# Binding the Trp94 face of a parasite glutaredoxinThe surface covered by this 90-residue minibinder lies on glutaredoxin from Theileria orientalis. It combines a loop bearing tryptophan and proline, the edge of a strand, and neighbouring helices with exposed charged side chains.

Target sequence: MSKLEDLGFKSKNITRRTFSTEGDLEKEIEEKLKKTIESEKILIFIKGTPEDPQCKYSAKMIEILNNYKLNDYAYINVFSHELLRKCVKNVSNWPTFPQLYIKGKLIGGCDVVDELHSSGELEKLF

Starting binder: EEKLSEEDKELVKKYADLFIMEEGKEYAIEAIIEGEGLSKKEKRLILIQAMAAKAQGYIAERAQFKVLYKILTNPEKKERFLEQVKDFNQ

Predicted complex (target, then binder):
């Protein structure tokens, strides 16, 4: 489960918004995603959760990050809401999952992060 | 000689300033790509990723460009990366 709450939209008050359309909801999600990317020191978009990754590339990203004893990285499970994958695709210009952001900056997906890890360069970006 | 389609070339031109801003020598991606004997598809993938990261203000970091280049020029790593792109689009 994401440290940022499942939906990023106060789940206990989820009702039909009086003036919302599907397009309005997507924009609200996208704005929250942009703010989250900028506010979290370390953020990953993954399929599943760190405890139960649901693709091998997300699992590899988690394995790599575990080498760094990161206590407070945030994650967003792109499967946790039906619009989330679409909204992440609209906000991010990176064409794979998982995705790693550090201090608001896109680092890359699994393969880029793996290469940076192997070369010792990833350590310098935290 | 024509390693990129006209569409790909126009995309690179449109975003070329994003690739030049860091360190003064991180050139238009087109110039880098043309020197490397890459296929049209590989050049497009490098361009898309570079533009996406540049638009977010930091893929211009030299280490990240070098890593992306390494991935796309190694047949095994390239195939794995392309699998992930395919999965992303599903």
């Amino acid at each position: 489960m994401s440290k940022l709450e499942d939906l990023g939209f106060k789940s206990k008050n989820i009702t039909r918004r009086t003036f919302s359309t599907e397009g309005d909801l997507e924009k609200e999600i996208e704005e929250k995603l942009k703010k989250t990317i900028e506010s979290e020191k370390i953020l990953i978009f993954i399929k599943g959760t760190p405890e139960d990754p649901q693709c091998k590339y997300s699992a590899k990203m988690i394995e790599i990050l575990n080498n760094y004893k990161l206590n407070d990285y945030a994650y967003i499970n792109v499967f946790s809401h039906e619009l989330l994958r679409k909204c992440v695709k609209n906000v991010s210009n990176w064409p794979t999952f998982p995705q790693l952001y550090i201090k608001g900056k896109l680092i890359g997906g699994c393969d880029v992060v793996d290469e940076l890890h192997s070369s010792g360069e990833l350590e310098k970006l935290f | 000689e024509e390693k990129l389609s006209e569409e790909d070339k126009e995309l690179v031109k449109k975003y070329a300033d994003l690739f030049i801003m860091e360190e003064g020598k991180e050139y238009a991606i087109e110039a880098i790509i043309e020197g490397e004997g890459l296929s049209k598809k590989e050049k497009r993938l490098i361009l898309i990723q570079a533009m996406a990261a540049k638009a977010q203000g930091y893929i211009a970091e030299r280490a990240q460009f070098k890593v992306l280049y390494k991935i796309l020029t190694n047949p095994e790593k390239k195939e794995r990366f392309l699998e992930q792109v395919k999965d992303f689009n599903q």

All structures were models, and whether a substitution strengthened, weakened or maintained binding was computed, not measured.

The starting binder made most of its contacts through helices 4 and 5. Helix 4 lay against target Leu106, Ile107 and the helix beyond them, while helix 5 reached target Tyr57, Asp111 and the loop from Trp94 to Phe97. Each design below altered the current lead, meaning the best binder up to that point, and was compared with it.

## 1. Tyr58Phe, Lys77Gly and Gln84Arg

Binder Tyr58, in a loop, had no steady target contact. In helix 5, Lys77 formed a salt bridge with target Glu115, and Gln84 rested on target Tyr57 and Thr96 while hydrogen-bonding to Asp111. The predicted effect was strongly negative, and the binder could not be placed reliably. Glycine removed a charge and may have destabilized the helix, though its share of the loss was unknown.

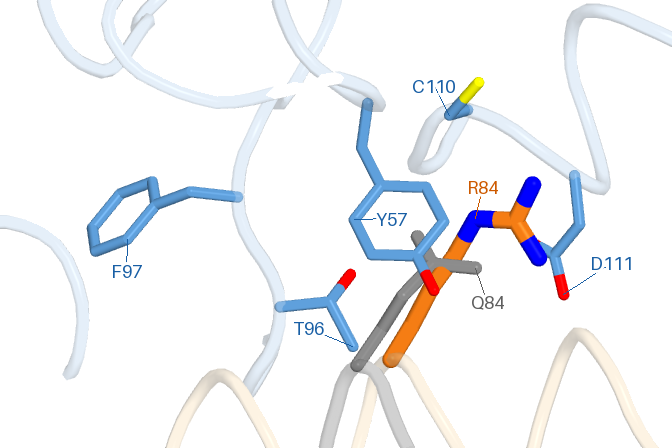
Gln84Arg near target Tyr57, Thr96 and Asp111, with the old side chain gray, the new one orange and target residues blue. Here and below, any dashes link polar atoms that lie close in one sampled model; the discussion ignores those that don't recur across predictions.

## 2. Leu68Phe and Phe88Tyr

Binder Leu68, in helix 4, made no consistent contact. Phe88, in helix 5, lay against target Lys89, Pro95, Thr96 and Phe97, its backbone hydrogen-bonded to Lys89. The pair had a positive predicted effect and became the current lead. Phe68 reached target Trp94, while Tyr88 kept the old contacts and added a hydrogen bond to the Trp94 backbone. Either the extra aromatic packing or the new hydroxyl could have helped.

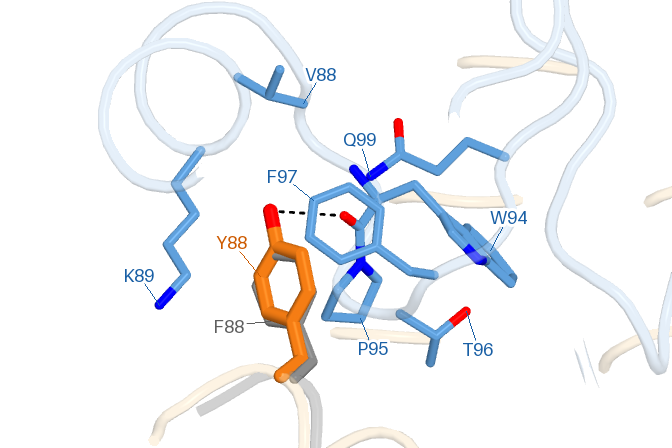
Phe88Tyr beside target Lys89 and Trp94 through Phe97.

## 3. Leu45Trp, Gln64Glu and Asp87Lys

Binder Leu45, in helix 3, touched target Pro95. Gln64, in helix 4, hydrogen-bonded to the backbone of target Leu106 and Ile107, and Asp87, in helix 5, paired with target Lys47. The predicted effect proved strongly negative, with no dependable pose. Glutamate cannot donate hydrogen bonds as glutamine does, and Lys87 would have faced a like charge; either may have contributed.

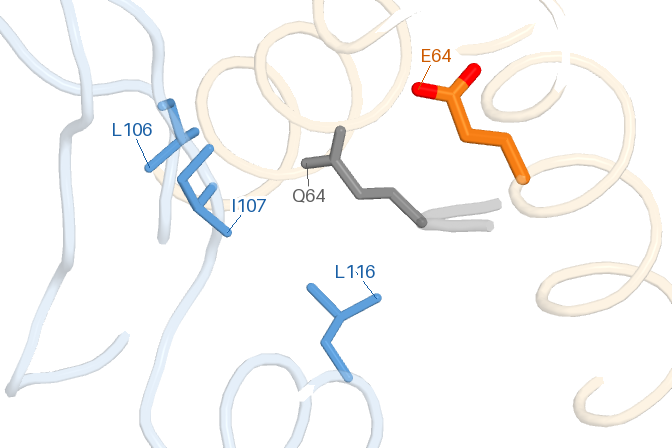
Gln64Glu laid onto the earlier pose, near target Leu106, Ile107 and Leu116.

## 4. Asp87Asn and Tyr88Arg

Binder Asp87 held the salt bridge to target Lys47, and Tyr88 covered the target's Trp94 loop. Replacing both had a strongly negative predicted effect. No convincing complex emerged, perhaps because arginine exchanged a well-packed ring for a flexible positive charge near target Lys89.

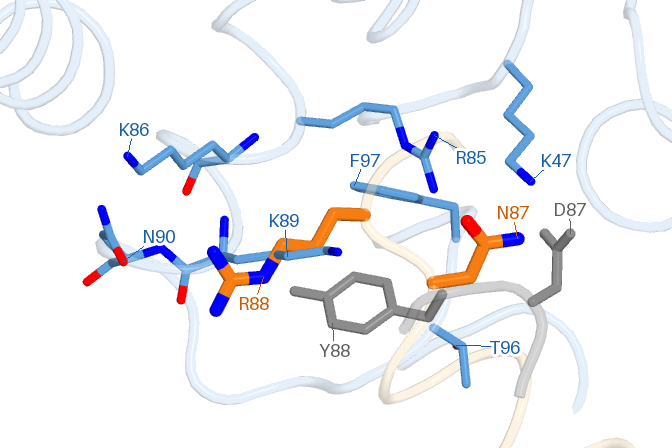
Tyr88Arg and Asp87Asn laid onto the earlier pose, near target Lys47, Lys89 and Phe97.

## 5. Tyr58Ile, Arg80Pro and Gln90Tyr

Binder Tyr58 had no stable partner, and the terminal Gln90 only grazed target Arg85 and Lys89. Arg80, in helix 5, leaned on target Tyr57 and formed a salt bridge with Asp111. The predicted effect was sharply negative, leaving the binding mode unresolved. Proline was a plausible cause, since it both removes the charge and disrupts helical hydrogen bonding.

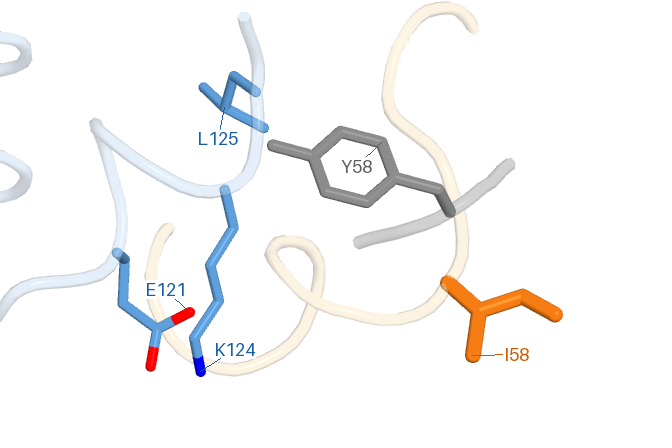
Tyr58Ile laid onto the earlier pose, near target Glu121, Lys124 and Leu125.

## 6. Ile59Met, Glu83Lys and Val85Ile

Binder Ile59, in helix 4, lacked a steady contact. In helix 5, Glu83 hydrogen-bonded to target Tyr57 and Val85 sat against target Pro95. Together the substitutions had a strongly negative predicted effect, and no trustworthy pose was found. Lys83 may have been unwelcome because it cannot accept a hydrogen bond and brings positive charge near target Lys56.

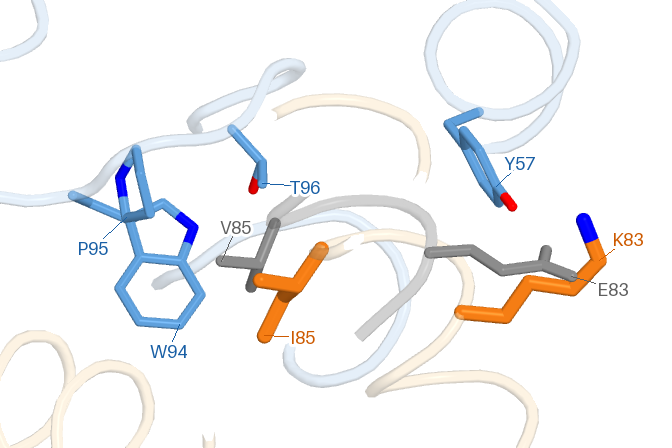
Val85Ile and Glu83Lys near target Tyr57, Pro95 and Thr96.

## 7. Gln56Tyr, Tyr58Lys and Tyr88Arg

Neither binder Gln56, in helix 3, nor Tyr58 touched the target consistently, whereas Tyr88 lay across target Lys89 and Pro95 through Phe97. The predicted effect was negative. In a shifted pose, Tyr56 reached target Ile107, but Lys58 and Arg88 had no steady partners and binder Arg80 lost its salt bridge to target Asp111. One new contact apparently could not offset the loosening of helix 5.

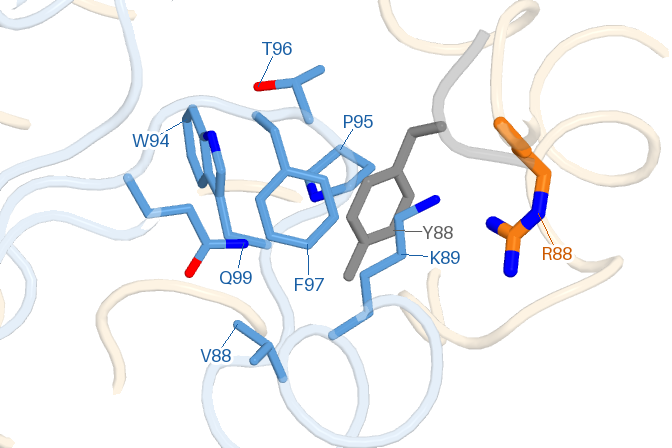
Tyr88Arg beside target Lys89, Trp94, Pro95 and Phe97.

## 8. Ala63Leu and Phe68Gln

In binder helix 4, Ala63 touched target Glu121 and Phe68 touched target Trp94. This pair's predicted effect was negative. Both replacements kept those partners, although binder Phe81 lost contact with Trp94. Poorer hydrophobic cover of the tryptophan was one possible reason, and crowding by leucine another.

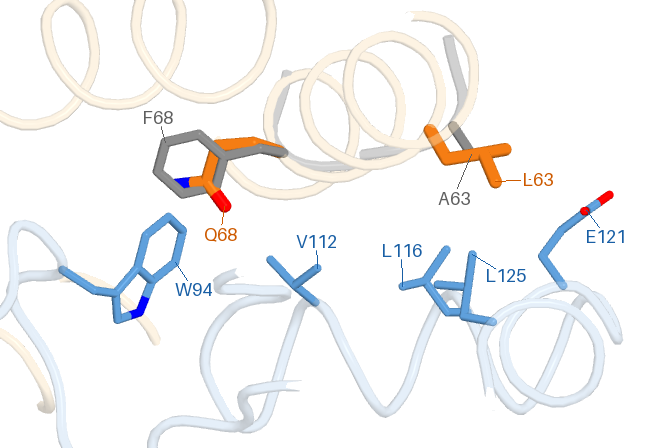
Ala63Leu and Phe68Gln near target Trp94, Leu116 and Glu121.

## 9. Gln49Glu and Gln64Leu

Binder Gln49, in helix 3, rested on target Trp94, and Gln64 bonded to the backbone of target Leu106 and Ile107. A strongly negative predicted effect followed, without a credible pose. Leucine has no polar group to satisfy the strand edge, and Glu49 would have put a charge against a largely nonpolar ring, so both were suspect.

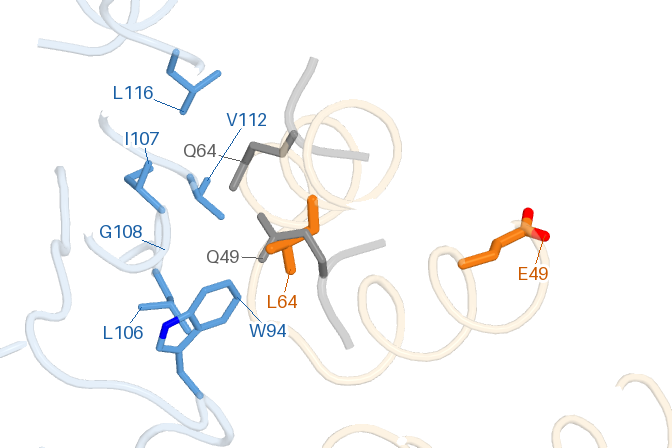
Gln64Leu and Gln49Glu near target Trp94, Leu106 and Ile107.

## 10. Ala55Asp, Ile71Ala and Asp87Glu

Binder Ala55, in helix 3, had no regular contact. Ile71, in helix 4, pressed against target Asp111, Val112 and Glu115, and Asp87 paired with target Lys47. The predicted effect was strongly positive, and this became the current lead.

Neither Asp55 nor Ala71 held a steady contact, and Glu87 met target Lys47 through a backbone hydrogen bond instead of a salt bridge. The pose shifted, bringing binder Lys25, Ile29 and Ile59 onto target Trp94, Pro95 and Glu121, respectively. Binder Val67 lost its packing and Lys77 its salt bridge with target Glu115, and Phe81 left target Trp94. The gain probably came from this reseating, which the smaller Ala71 may have allowed, although no substitution was tested alone.

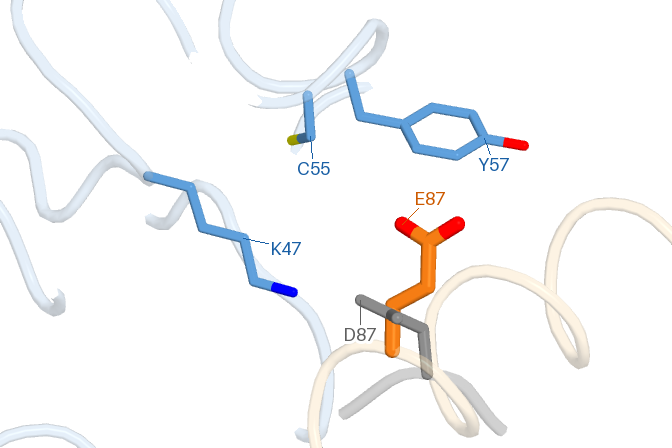
Asp87Glu near target Lys47, Cys55 and Tyr57.

## 11. Gln64Arg and Phe81Tyr

Binder Gln64 now touched target Trp94 and Val112 as well as bonding to the strand edge, while Phe81, in helix 5, only brushed target Pro95. The predicted effect was strongly negative. Arg64 kept those interactions and added packing with target Ile107, Tyr81 grazed target Pro95 and Thr96, and binder Val67 regained target Glu115. However, binder Lys25 and Ile29 left the Trp94 loop, and Glu83 lost a salt bridge to target Lys56. The larger side chains may have disturbed the fit.

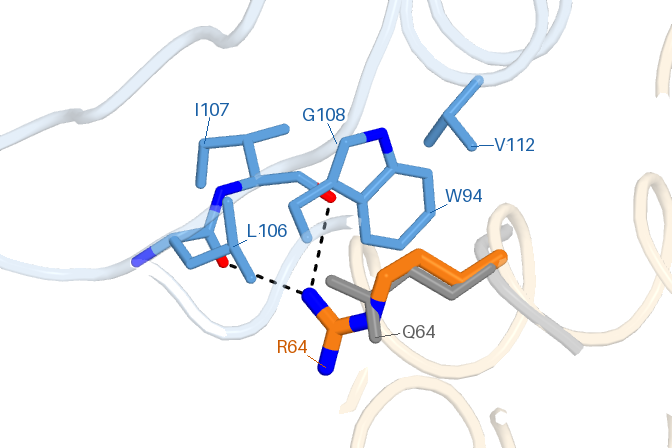
Gln64Arg among target Trp94, Leu106, Ile107 and Val112.

## 12. Lys25Leu, Phe81Tyr and Val85Lys

Binder Lys25, in helix 2, lay on target Trp94, while Val85 rested on target Pro95 and Phe81 skimmed it. These changes had a strongly negative predicted effect. Tyr81 settled on target Thr96, but Leu25 found no steady partner, Lys85 made only glancing contacts, and binder Ile29 lost Pro95. Thinner packing around the loop was the likely cost.

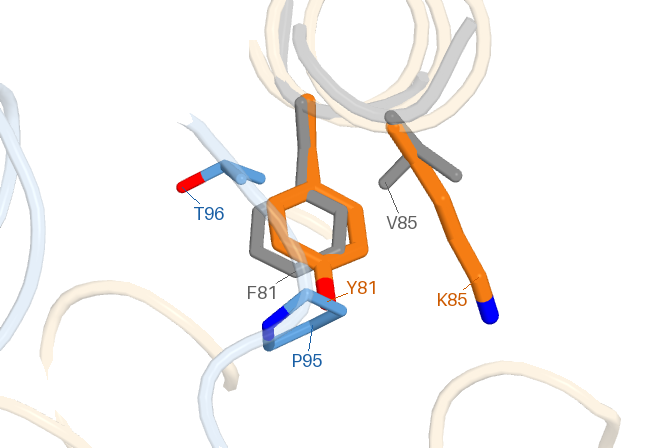
Val85Lys and Phe81Tyr beside target Pro95 and Thr96.

## 13. Ala63Leu, Gln64Phe and Tyr88Phe

Binder Ala63 sat against target Glu115 and Leu116. Gln64 and Tyr88 hydrogen-bonded to the target backbone, at the strand edge and Trp94 respectively. The predicted effect was heavily negative, and the binder's position became uncertain. Phenylalanine could make neither side-chain bond. Since the starting binder had docked with Phe88, the added bulk and lost polarity in helix 4 seemed the likelier problem.

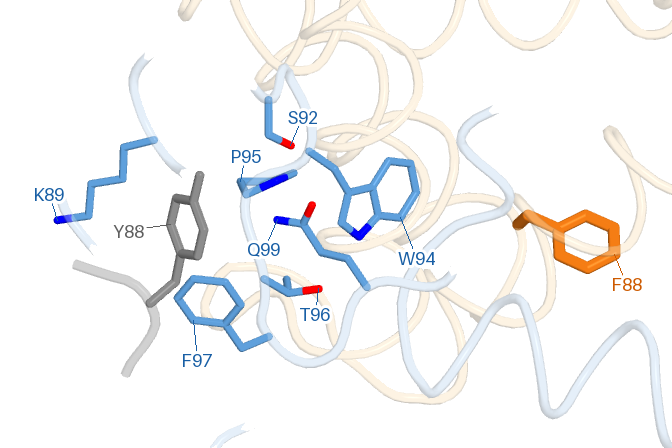
Tyr88Phe laid onto the earlier pose, beside target Lys89, Trp94 and Phe97.

## 14. Gln64Arg and Val85Lys

Binder Gln64 lay against target Trp94, Val112 and the strand edge, and Val85 against target Pro95. For this pair, the predicted effect was strongly negative. Both replacements preserved their contacts, and binder Glu87 gained target Tyr57, but Lys25 and Ile29 lost the target loop. The two long, charged side chains may have held binder helix 2 away.

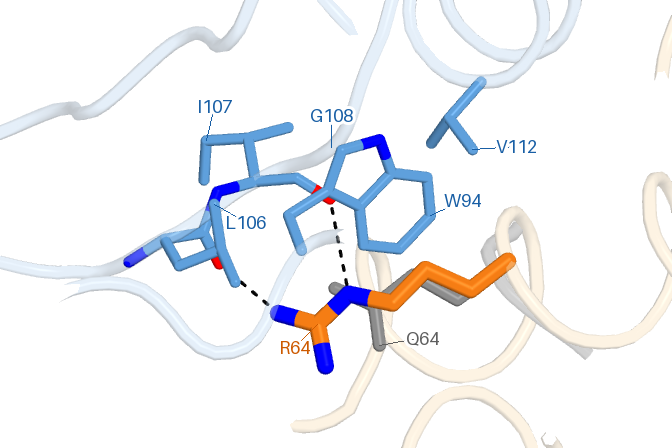
Gln64Arg near target Trp94, Ile107 and Val112.

## 15. Ile59Val, Ala60Leu and Arg80Asn

Binder Ile59 contacted target Glu121, Lys124 and Leu125, and its neighbour Ala60 touched target Ile107. Arg80 lay on target Tyr57 and paired with Asp111. The predicted effect came out strongly negative. Leu60 added target Lys105, but Val59 retained only Glu121, Asn80 scarcely reached Tyr57, and binder Lys25 lost target Trp94. Shortening two side chains probably gave up more than leucine supplied.

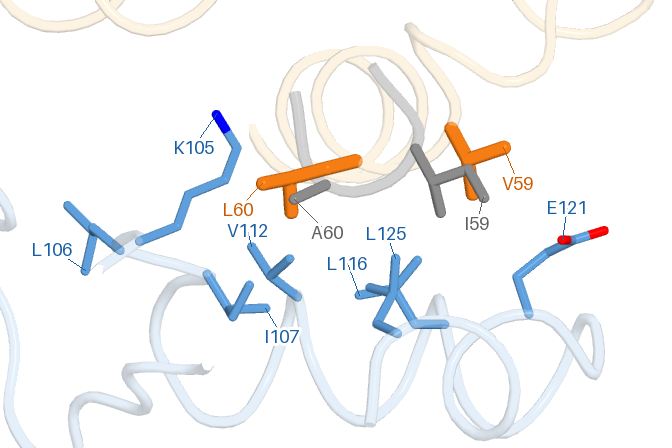
Ala60Leu and Ile59Val near target Lys105, Ile107, Glu121 and Leu125.

## 16. Asp8Glu, Gly37Lys and Arg62Phe

Binder Asp8, in helix 1, and Gly37, in a loop, had no steady target contacts. Arg62, in helix 4, formed a salt bridge with target Glu121. The predicted effect was positive, making this the current lead. None of the new residues engaged the target consistently, so the contacts did not explain the gain, though the salt bridge was evidently dispensable.

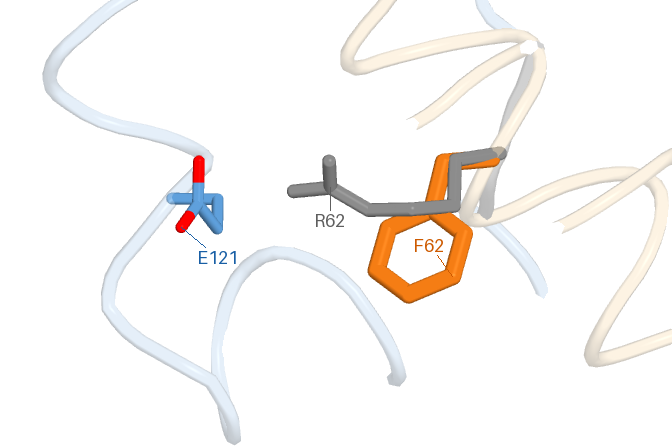
Arg62Phe near target Glu121.

## 17. Glu61Gln, Glu83Asp and Tyr88Met

Binder Glu61, in helix 4, paired with target Lys105. Glu83 paired with target Lys56 and both touched and hydrogen-bonded to Tyr57, while Tyr88 covered the Trp94 loop. The combination had a strongly negative predicted effect and yielded no reliable pose. Each substitution removed something potentially useful: a charge, some reach, or a ring and its hydroxyl.

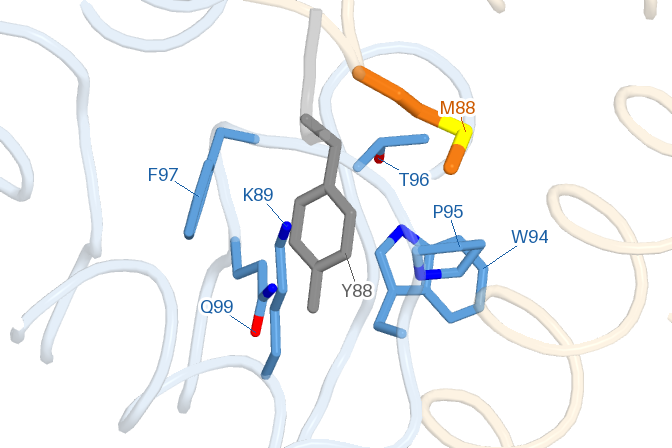
Tyr88Met laid onto the earlier pose, beside target Lys89 and Trp94 through Phe97.

## 18. Gln64Arg, Arg80Lys and Gln84Arg

Binder Gln64 touched target Trp94 and Val112 and bonded to the Ile107 backbone. Arg80 and Gln84 both lay on target Tyr57 and engaged Asp111, by a salt bridge and a hydrogen bond respectively. The predicted effect was strongly negative.

Arg64 added a bond to the target Leu106 backbone. Arg84 took over the Asp111 salt bridge but left target Thr96, and Lys80 only brushed Tyr57. Binder Tyr15 and Leu18 reached the target loop, while Ile29 and Phe68 left it and Ala63 lost target Glu115. The new contacts apparently did not compensate for the disrupted packing.

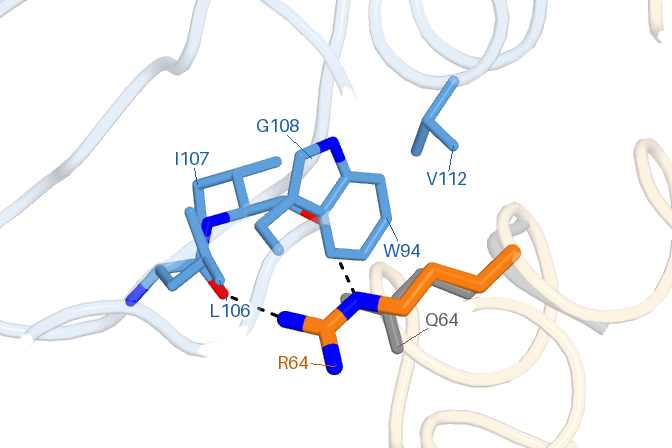
Gln64Arg beside target Trp94, Leu106, Ile107 and Val112.

## 19. Ile59Leu and Tyr88Arg

Binder Ile59 rested on target Glu121, Lys124 and Leu125, and Tyr88 on target Lys89 and the adjoining loop. The predicted effect was strongly negative, with no well-defined complex. Arg88 was the likelier cause, since all three designs containing it lost ground, although it was never tested alone.

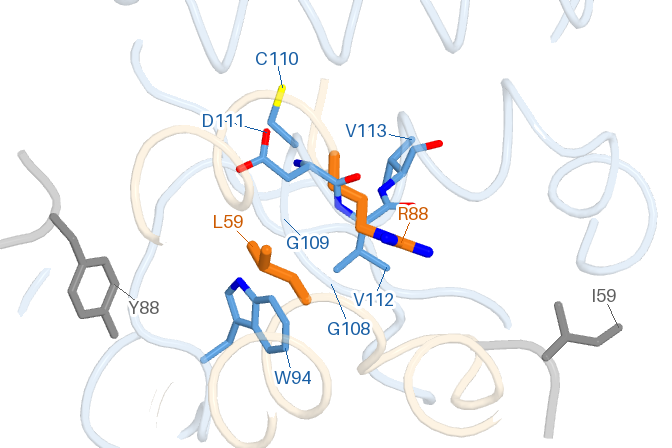
Tyr88Arg and Ile59Leu laid onto the earlier pose, with target Trp94, Cys110, Asp111 and Val112.

## The resulting binder

Design 16 was the best overall, with a confidently modelled interface and a strongly positive predicted effect relative to the start. It carried Leu68Phe and Phe88Tyr from design 2, Ala55Asp, Ile71Ala and Asp87Glu from design 10, and its own Asp8Glu, Gly37Lys and Arg62Phe.

Final sequence: EEKLSEEEKELVKKYADLFIMEEGKEYAIEAIIEGEKLSKKEKRLILIQAMAAKDQGYIAEFAQFKVFYKALTNPEKKERFLEQVKEYNQ

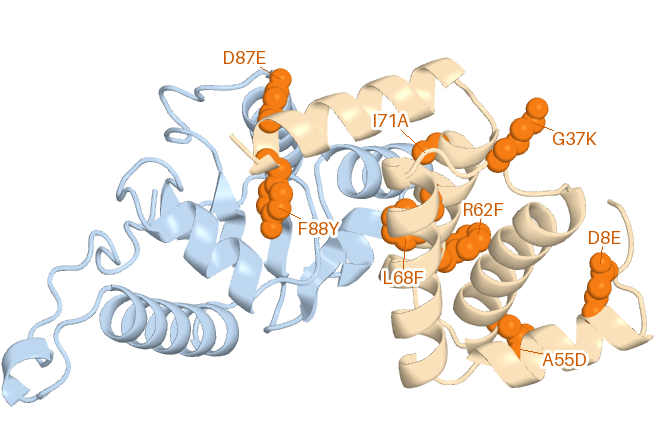
The final complex, with the target pale blue, the binder pale orange and side chains that differ from the start as orange spheres.

## What this target wants from a binder

The predictions favored hydrophobic cover of target Trp94 through Phe97, supplied by binder Ile29, Phe68, Phe81, Val85 and Tyr88, whose hydroxyl could also reach the Trp94 backbone. Along helix 4, they favored Gln64 bonding to the target Ile107 backbone, small alanines at 60 and 63, Val67 against target Val112, and Ile59 reaching target Leu125.

Complementary polar groups surrounded this packing. Binder Arg80 and Gln84 engaged target Asp111 and Tyr57, Glu83 paired with target Lys56, Glu61 with target Lys105, and Lys66 and Lys70 with target Glu115. Not every salt bridge was needed, as those from binder positions 62, 77 and 87 disappeared in designs that improved.

The predictions disfavored designs that replaced binder Gln64, Arg80 or Tyr88, enlarged Ala63, or put lysine at 83 or 85. Because substitutions always came in groups, these were recurring patterns or single hints, not isolated effects. The overall fit appeared to matter more than any added contact.